The target is a DUF4258 domain-containing protein from unclassified Euryarchaeota.

Target sequence: MKIYTNLKLLREDVMKLIHSKRYEINWRHIRTHHPDIKEIEILNTLIYGIYGFDKKHKEEGYISKAKFPYRTGWVRVAFMVKKVNGQLVVVITAFEEEKT

Starting minibinder: MEEEYRKLSNEELLKKAREILENGFDIEKAFAAMRALVKKAEKVPAFSKELVDDYLELEEKAVRLFKEGKMSREELRKFLMQDVNFFDFVLSYQ

The two are predicted to dock like this:
């Protein structure tokens, strides 16, 4: 895994990787549990969302969140960066947060 | 109007779309510009037909919500601006 402490650098790398099709999405999980989430929403969130560290995957996991006008809640994308023949974005899950 | 917009370069079309959304937001012109952006994005190998289909599905949802009064004109403008930004990303890296 590649570990980032600078979230601005993380976003720059993620954007390059997305453009190069160097990303994987765990669709088996996402379509089972969050079937209304679209790939374009995941990618848009990774590009333009608000980045943070994922407390559940300390040191290796990150989150990004974005608000889309047609949704009630924020879309959250949990992801990491693997080192497999170069770098690869791995989207672990994505879902619309419930309003609390 | 879509045919006219498709003749623009990528950079010119992105600028035109932003101008339409920022200056009075003529809905008919905005959607014509988005149709032209879709046509340009379809040619980028890095972005799949699935991403174009996702956009078209979300566009249809946004239009329905707008017509039903569940989405304001300003919210529709913001949706379209988010999509212009995404198409900018797609077209600028290629």
């Amino acid at each position: 895994m590649k570990i980032y402490t600078n979230l601005k650098l993380l976003r720059e790398d993620v954007m390059k990787l997305i453009h190069s099709k160097r990303y994987e999405i765990n669709w088996r999980h996402i379509r089972t549990h969050h079937p209304d989430i679209k790939e374009i929403e995941i990618l848009n969130t990774l590009i333009y969302g608000i980045y943070g560290f994922d407390k559940k995957h300390k040191e290796e996991g990150y989150i990004s969140k974005a608000k889309f006008p047609y949704r009630t809640g924020w879309v959250r994308v949990a992801f990491m960066v693997k080192k497999v023949n170069g770098q690869l974005v791995v989207v672990i899950t994505a879902f619309e947060e419930e309003k609390t | 109007m879509e045919e006219e917009y498709r003749k623009l370069s990528n950079e010119e079309l992105l600028k035109k779309a932003r101008e339409i959304l920022e200056n009075g937001f003529d809905i008919e012109k905005a959607f014509a510009a988005m149709r032209a952006l879709v046509k340009k994005a379809e040619k980028v190998p890095a972005f799949s037909k699935e991403l174009v289909d996702d956009y078209l599905e979300l566009e249809e949802k946004a239009v329905r919500l707008f017509k039903e009064g569940k989405m304001s004109r300003e919210e529709l403008r913001k949706f379209l601006m988010q999509d212009v930004n995404f198409f900018d990303f797609v077209l600028s890296y290629q």

All structures and binding effects here are predicted from computer models, not measured.

## Variant 1

With L58I, F89I and Y93Q, the binder may well bind the target far less avidly. No reliable complex emerges. Originally, Leu58 rests on the target's Lys38, Glu41 and Tyr70, Phe89 on its Met15, Ile18, His19 and Ile47, and Tyr93 on its His19. Reshaping them together probably spoils the fit.

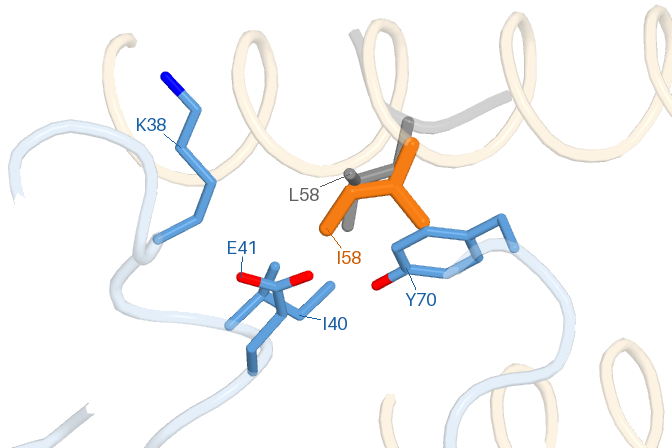
L58I by the target's Lys38, Ile40, Glu41 and Tyr70, with the old side chain gray, the new orange and target residues blue. In every panel, a dashed line is a polar contact in that particular model; the discussion ignores those that don't recur across predictions.

## Variant 2

Bearing Y55P and F79Y, the binder is predicted to bind much less strongly. Its placement becomes uncertain. Tyr55 only grazes the target's Ile40, but proline could distort binder helix 4. Position 79, packed against the target's Pro69 and Tyr70, may also lack room for a hydroxyl.

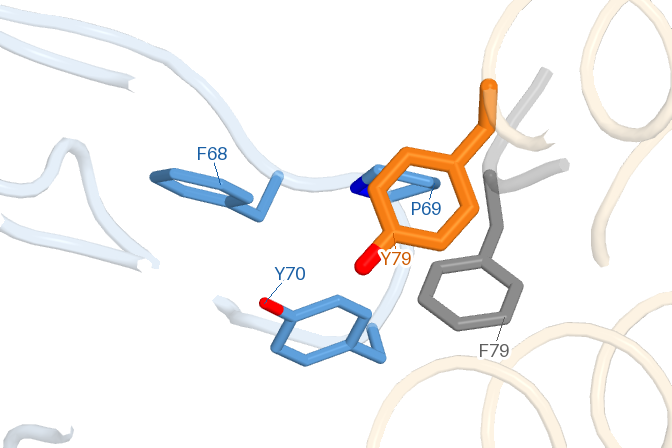
F79Y by the target's Phe68, Pro69 and Tyr70.

## Variant 3

For E57W, E75R and Q82W, predicted binding is far lower. Trp57 forfeits a salt bridge to the target's Lys38, and Arg75 reaches its Pro69 but brings positive charge near its Lys67. Trp82 trades a hydrogen bond to that lysine's backbone for packing on the target's Tyr48, Ala66 and Phe68. Added bulk apparently cannot repay the polar losses.

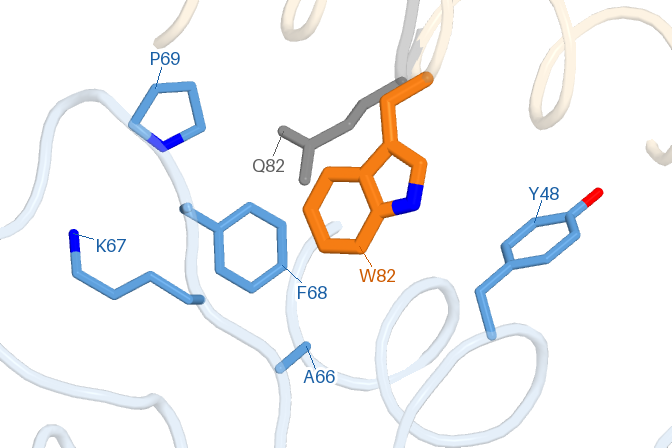
Q82W by the target's Tyr48, Ala66, Lys67, Phe68 and Pro69.

## Variant 4

For the L58K and K78L variant, computed affinity declines sharply. There is no trustworthy pose to inspect. Lys78 only brushes the target's Pro69, so I suspect position 58, where a charge replaces leucine packed against the target's Lys38, Glu41 and Tyr70.

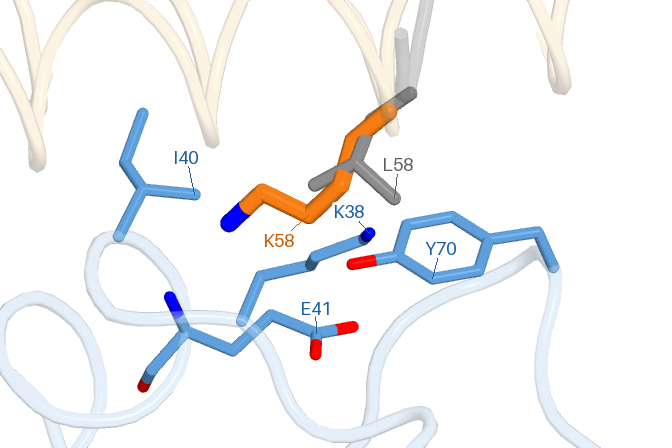
L58K, laid onto the earlier design's pose, by the target's Lys38, Ile40, Glu41 and Tyr70.

## Variant 5

With D54E and F89N, the binder may well bind much less avidly. Glu54 keeps aspartate's hydrogen bonds to the backbone of the target's Glu39 and Ile40. Asn89, however, retains only Ile47 from the target patch that phenylalanine covered, making the loss of that ring the likelier cause.

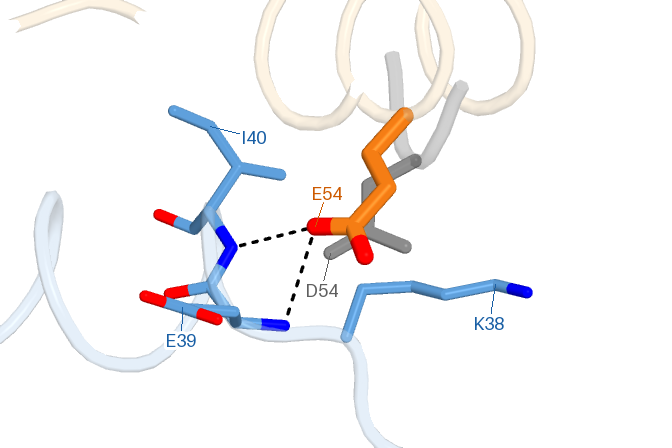
D54E by the target's Lys38, Glu39 and Ile40.

## Variant 6

Bearing A46E and E57P, the binder is expected to bind far less strongly. Ala46, in a binder loop, packs on the target's Lys21 and hydrogen-bonds to it through its own backbone; glutamate hardly reaches it. Pro57 loses the salt bridge to the target's Lys38 and may bend helix 4.

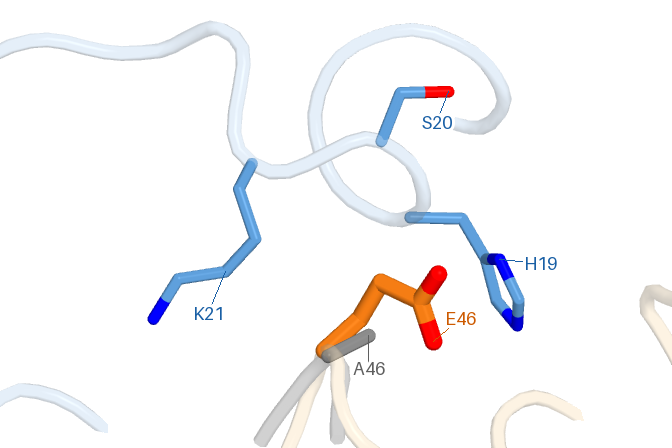
A46E by the target's His19, Ser20 and Lys21.

## Variant 7

For L58R and Q94K, modelled binding is much lower. The binder's terminal residue skims the target's His19 either way. Arg58 hydrogen-bonds to the target's Tyr70 but leaves its Lys38 and Glu41, while binder residues 54 and 82 lose hydrogen bonds to target backbone. Leucine's compact shape probably seats the helix better.

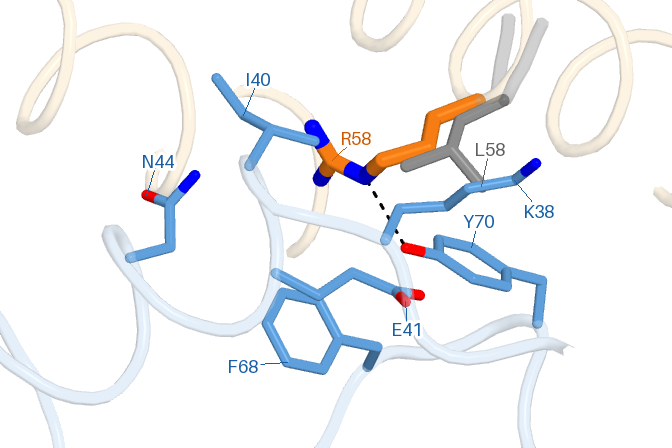
L58R by the target's Lys38, Ile40, Glu41, Asn44, Phe68 and Tyr70.

## Variant 8

For the L51F, E57Y and F79I variant, predicted affinity declines steeply. No convincing pose remains. The swaps enlarge a leucine fitted against the target's Glu39, Ile40 and Leu43, remove the charge paired with its Lys38, and take a ring from its Pro69 and Tyr70. Any could be responsible.

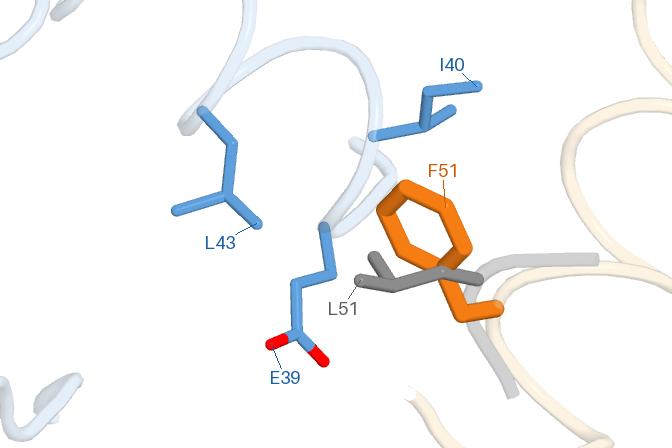
L51F by the target's Glu39, Ile40 and Leu43.

## Variant 9

With L51V and L65Y, the binder may well bind far less avidly. Shorter Val51 still meets the target's Glu39 and Ile40 but no longer reaches its Leu43. Tyr65 rests on the target's Tyr70, as leucine did. The lost hydrophobic contact is a plausible cause, though untested alone.

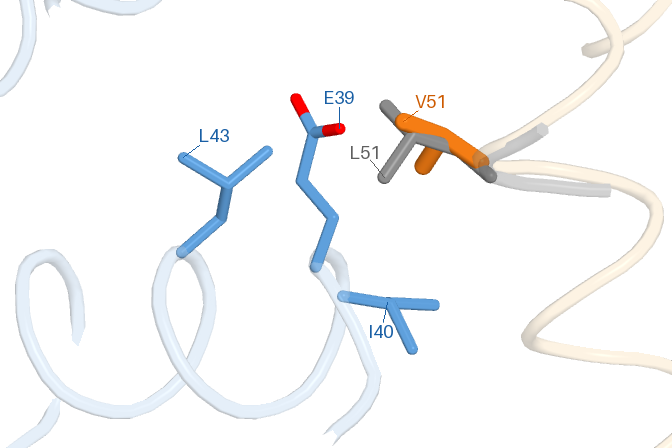
L51V by the target's Glu39, Ile40 and Leu43.

## Variant 10

Bearing L51R, F79H and N85H, the binder is predicted to bind much more weakly. The model cannot place it confidently. Polar groups replace hydrophobic ones facing the target's Ile40, Leu43 and Pro69, which is probably costly, and a ring replaces the asparagine against its Tyr48.

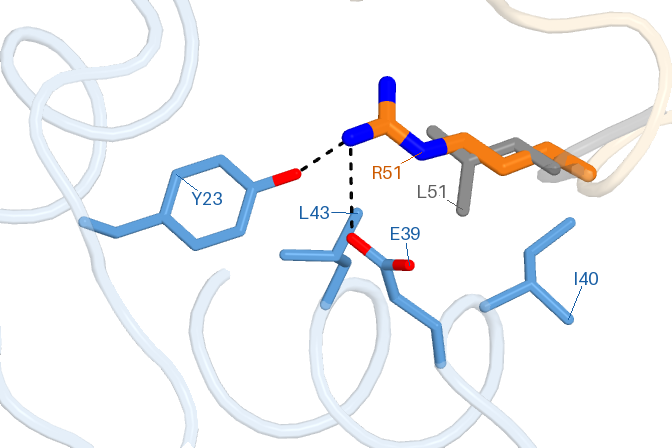
L51R by the target's Tyr23, Glu39, Ile40 and Leu43.

## Variant 11

For A46L and E74D, predicted binding is higher. Leu46 gives up alanine's contacts with the target's Lys21 and reaches its Ile18, a natural hydrophobic partner. Binder position 74 makes no lasting contact before or after, so leucine is the likelier contributor, although the pair is not separated. Both swaps enter the working design.

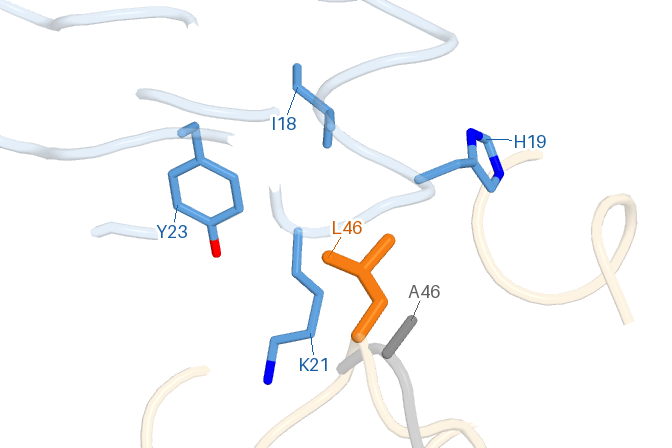
A46L by the target's Ile18, His19, Lys21 and Tyr23.

## Variant 12

For the V52K, D54N and K78Q variant, computed affinity improves. The contacts do not explain why. Position 52 stays off the target, Gln78 still grazes its Pro69, and binder Phe79 slips off that proline. Asn54 keeps the backbone hydrogen bonds to the target's Glu39 and Ile40; shedding negative charge near that glutamate might help. All three swaps are carried forward.

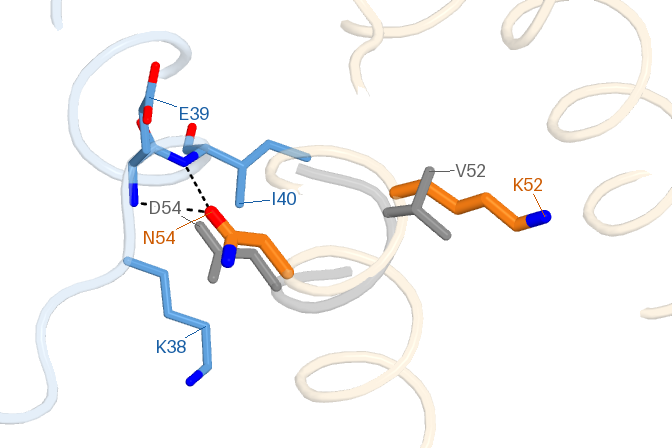
D54N and V52K by the target's Lys38, Glu39 and Ile40.

## Variant 13

With E50K and Y93F, the binder may well bind about as before. Lys50 turns a like-charge encounter with the target's Glu39 into a salt bridge. Tyr93, which by now lies along the target's Met15, Lys16 and His19 and hydrogen-bonds to the Lys16 backbone, keeps only His19 as phenylalanine. The effects may cancel or both be small. Neither swap is kept.

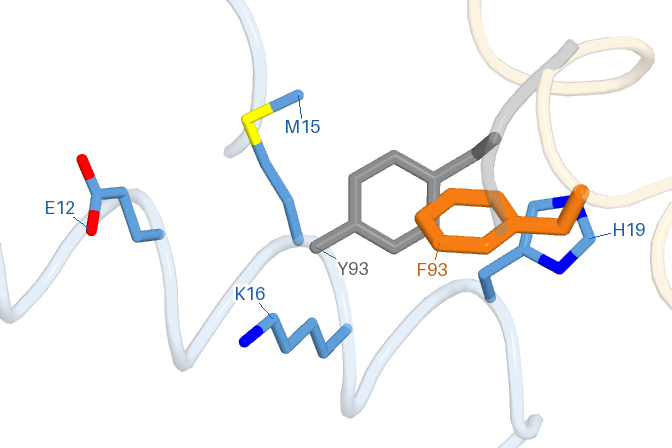
Y93F by the target's Glu12, Met15, Lys16 and His19.

## Variant 14

Bearing F79M and F89R, the binder is expected to bind far less strongly. No dependable pose is found. Met79 removes a ring from the target's Tyr70, while Arg89 introduces charge where phenylalanine covered its Met15, Ile18 and Ile47, a poor chemical match.

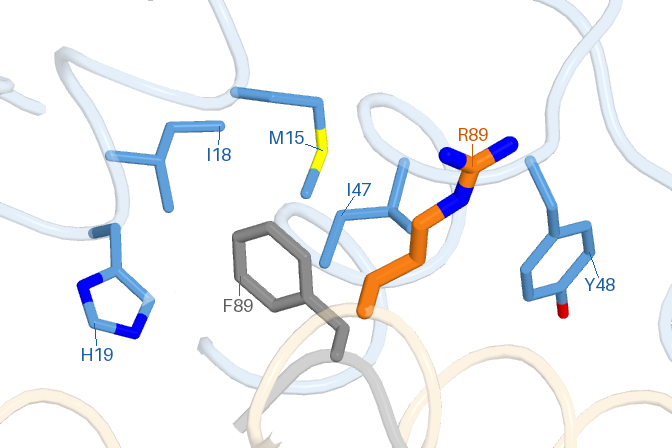
F89R by the target's Met15, Ile18, His19, Ile47 and Tyr48.

## Variant 15

For E50K and M71I, modelled binding is essentially steady. Lys50 again pairs with the target's Glu39, while Ile71 only skims the target's Pro69 and Tyr70, where methionine packed. Lost packing may offset the salt bridge, and the working design stays unchanged.

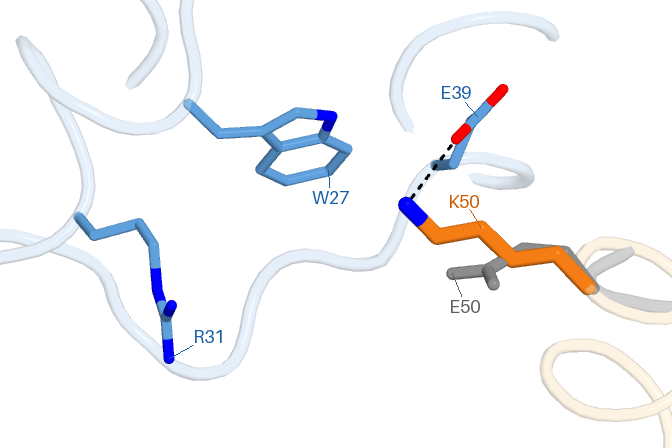
E50K by the target's Trp27, Arg31 and Glu39.

## Variant 16

For the L46F, E50K and E75I variant, predicted affinity holds roughly steady. Leu46 by now spans the target's Ile18, His19, Lys21 and Tyr23; phenylalanine exchanges the latter pair for its Leu43. Lys50 bridges to the target's Glu39, and Ile75 settles on its Pro69, but binder Leu65 and Met71 lose packing nearby. Contacts seem merely redistributed, and nothing is adopted.

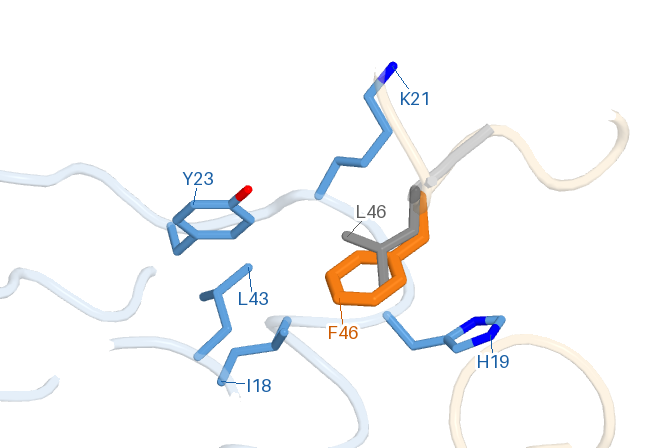
L46F by the target's Ile18, His19, Lys21, Tyr23 and Leu43.

## Variant 17

With Y55E, L65Q and Y93F, the binder may well bind much less avidly. Glu55 and Gln65 leave the target's Ile40 and Tyr70, respectively, and Phe93 abandons its former patch to graze the target's Ile18. Since Y93F was tolerated alongside E50K, the polar swaps in helix 4 are the stronger suspects.

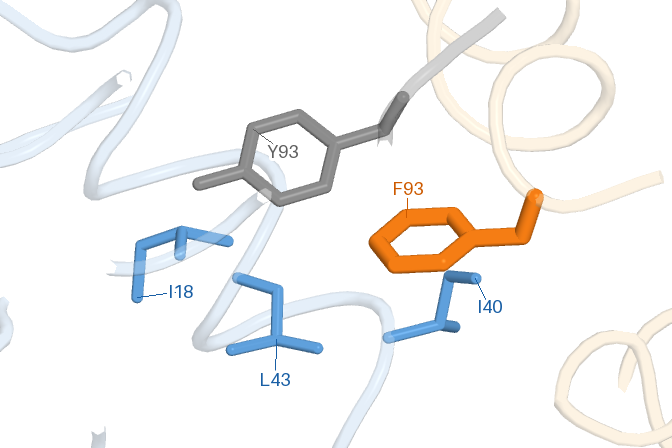
Y93F, with the old binder laid onto the new pose, by the target's Ile18, Ile40 and Leu43.

## What the target wants

The best design is variant 12, carrying A46L, V52K, D54N, E74D and K78Q. It has a confidently modelled interface and is predicted to bind better than the start.

Final sequence: MEEEYRKLSNEELLKKAREILENGFDIEKAFAAMRALVKKAEKVPLFSKELKDNYLELEEKAVRLFKEGKMSRDELRQFLMQDVNFFDFVLSYQ

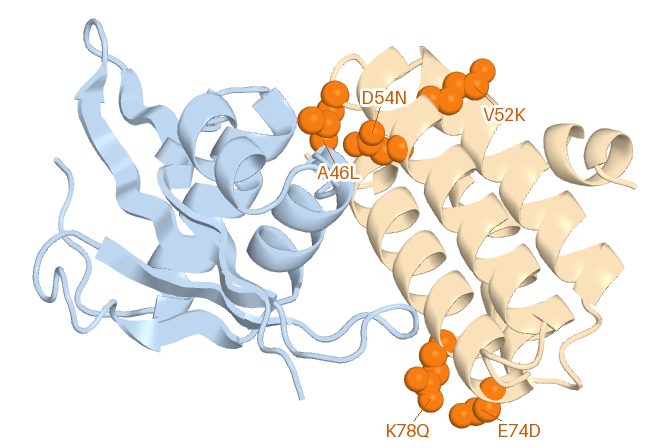
The final complex, with the target pale blue, the binder pale orange and side chains that differ from the start as orange spheres.

The predictions favor a hydrophobic face, though swaps always came in groups, so individual preferences are inferences. Keep binder Leu51 against the target's Ile40 and Leu43, Leu58 and Phe79 against its Tyr70, and Phe89 over its Met15, Ile18, His19 and Ile47. Binder Phe86, never varied, also covers the target's Ile40, Leu43 and Ile47. Position 46 appears to suit leucine or phenylalanine near the target's Ile18.

Among polar contacts, the models favor binder Asn54 at the backbone of the target's Glu39 and Ile40, Glu57 opposite its Lys38, and Gln82 at its Lys67 backbone. A salt bridge from position 50 brings no net predicted gain in the combinations tried. They argue against proline in helix 4, and against adding charge or changing shape at binder positions 51, 58, 79 and 89, where even conservative swaps appear only in variants predicted to bind far more weakly.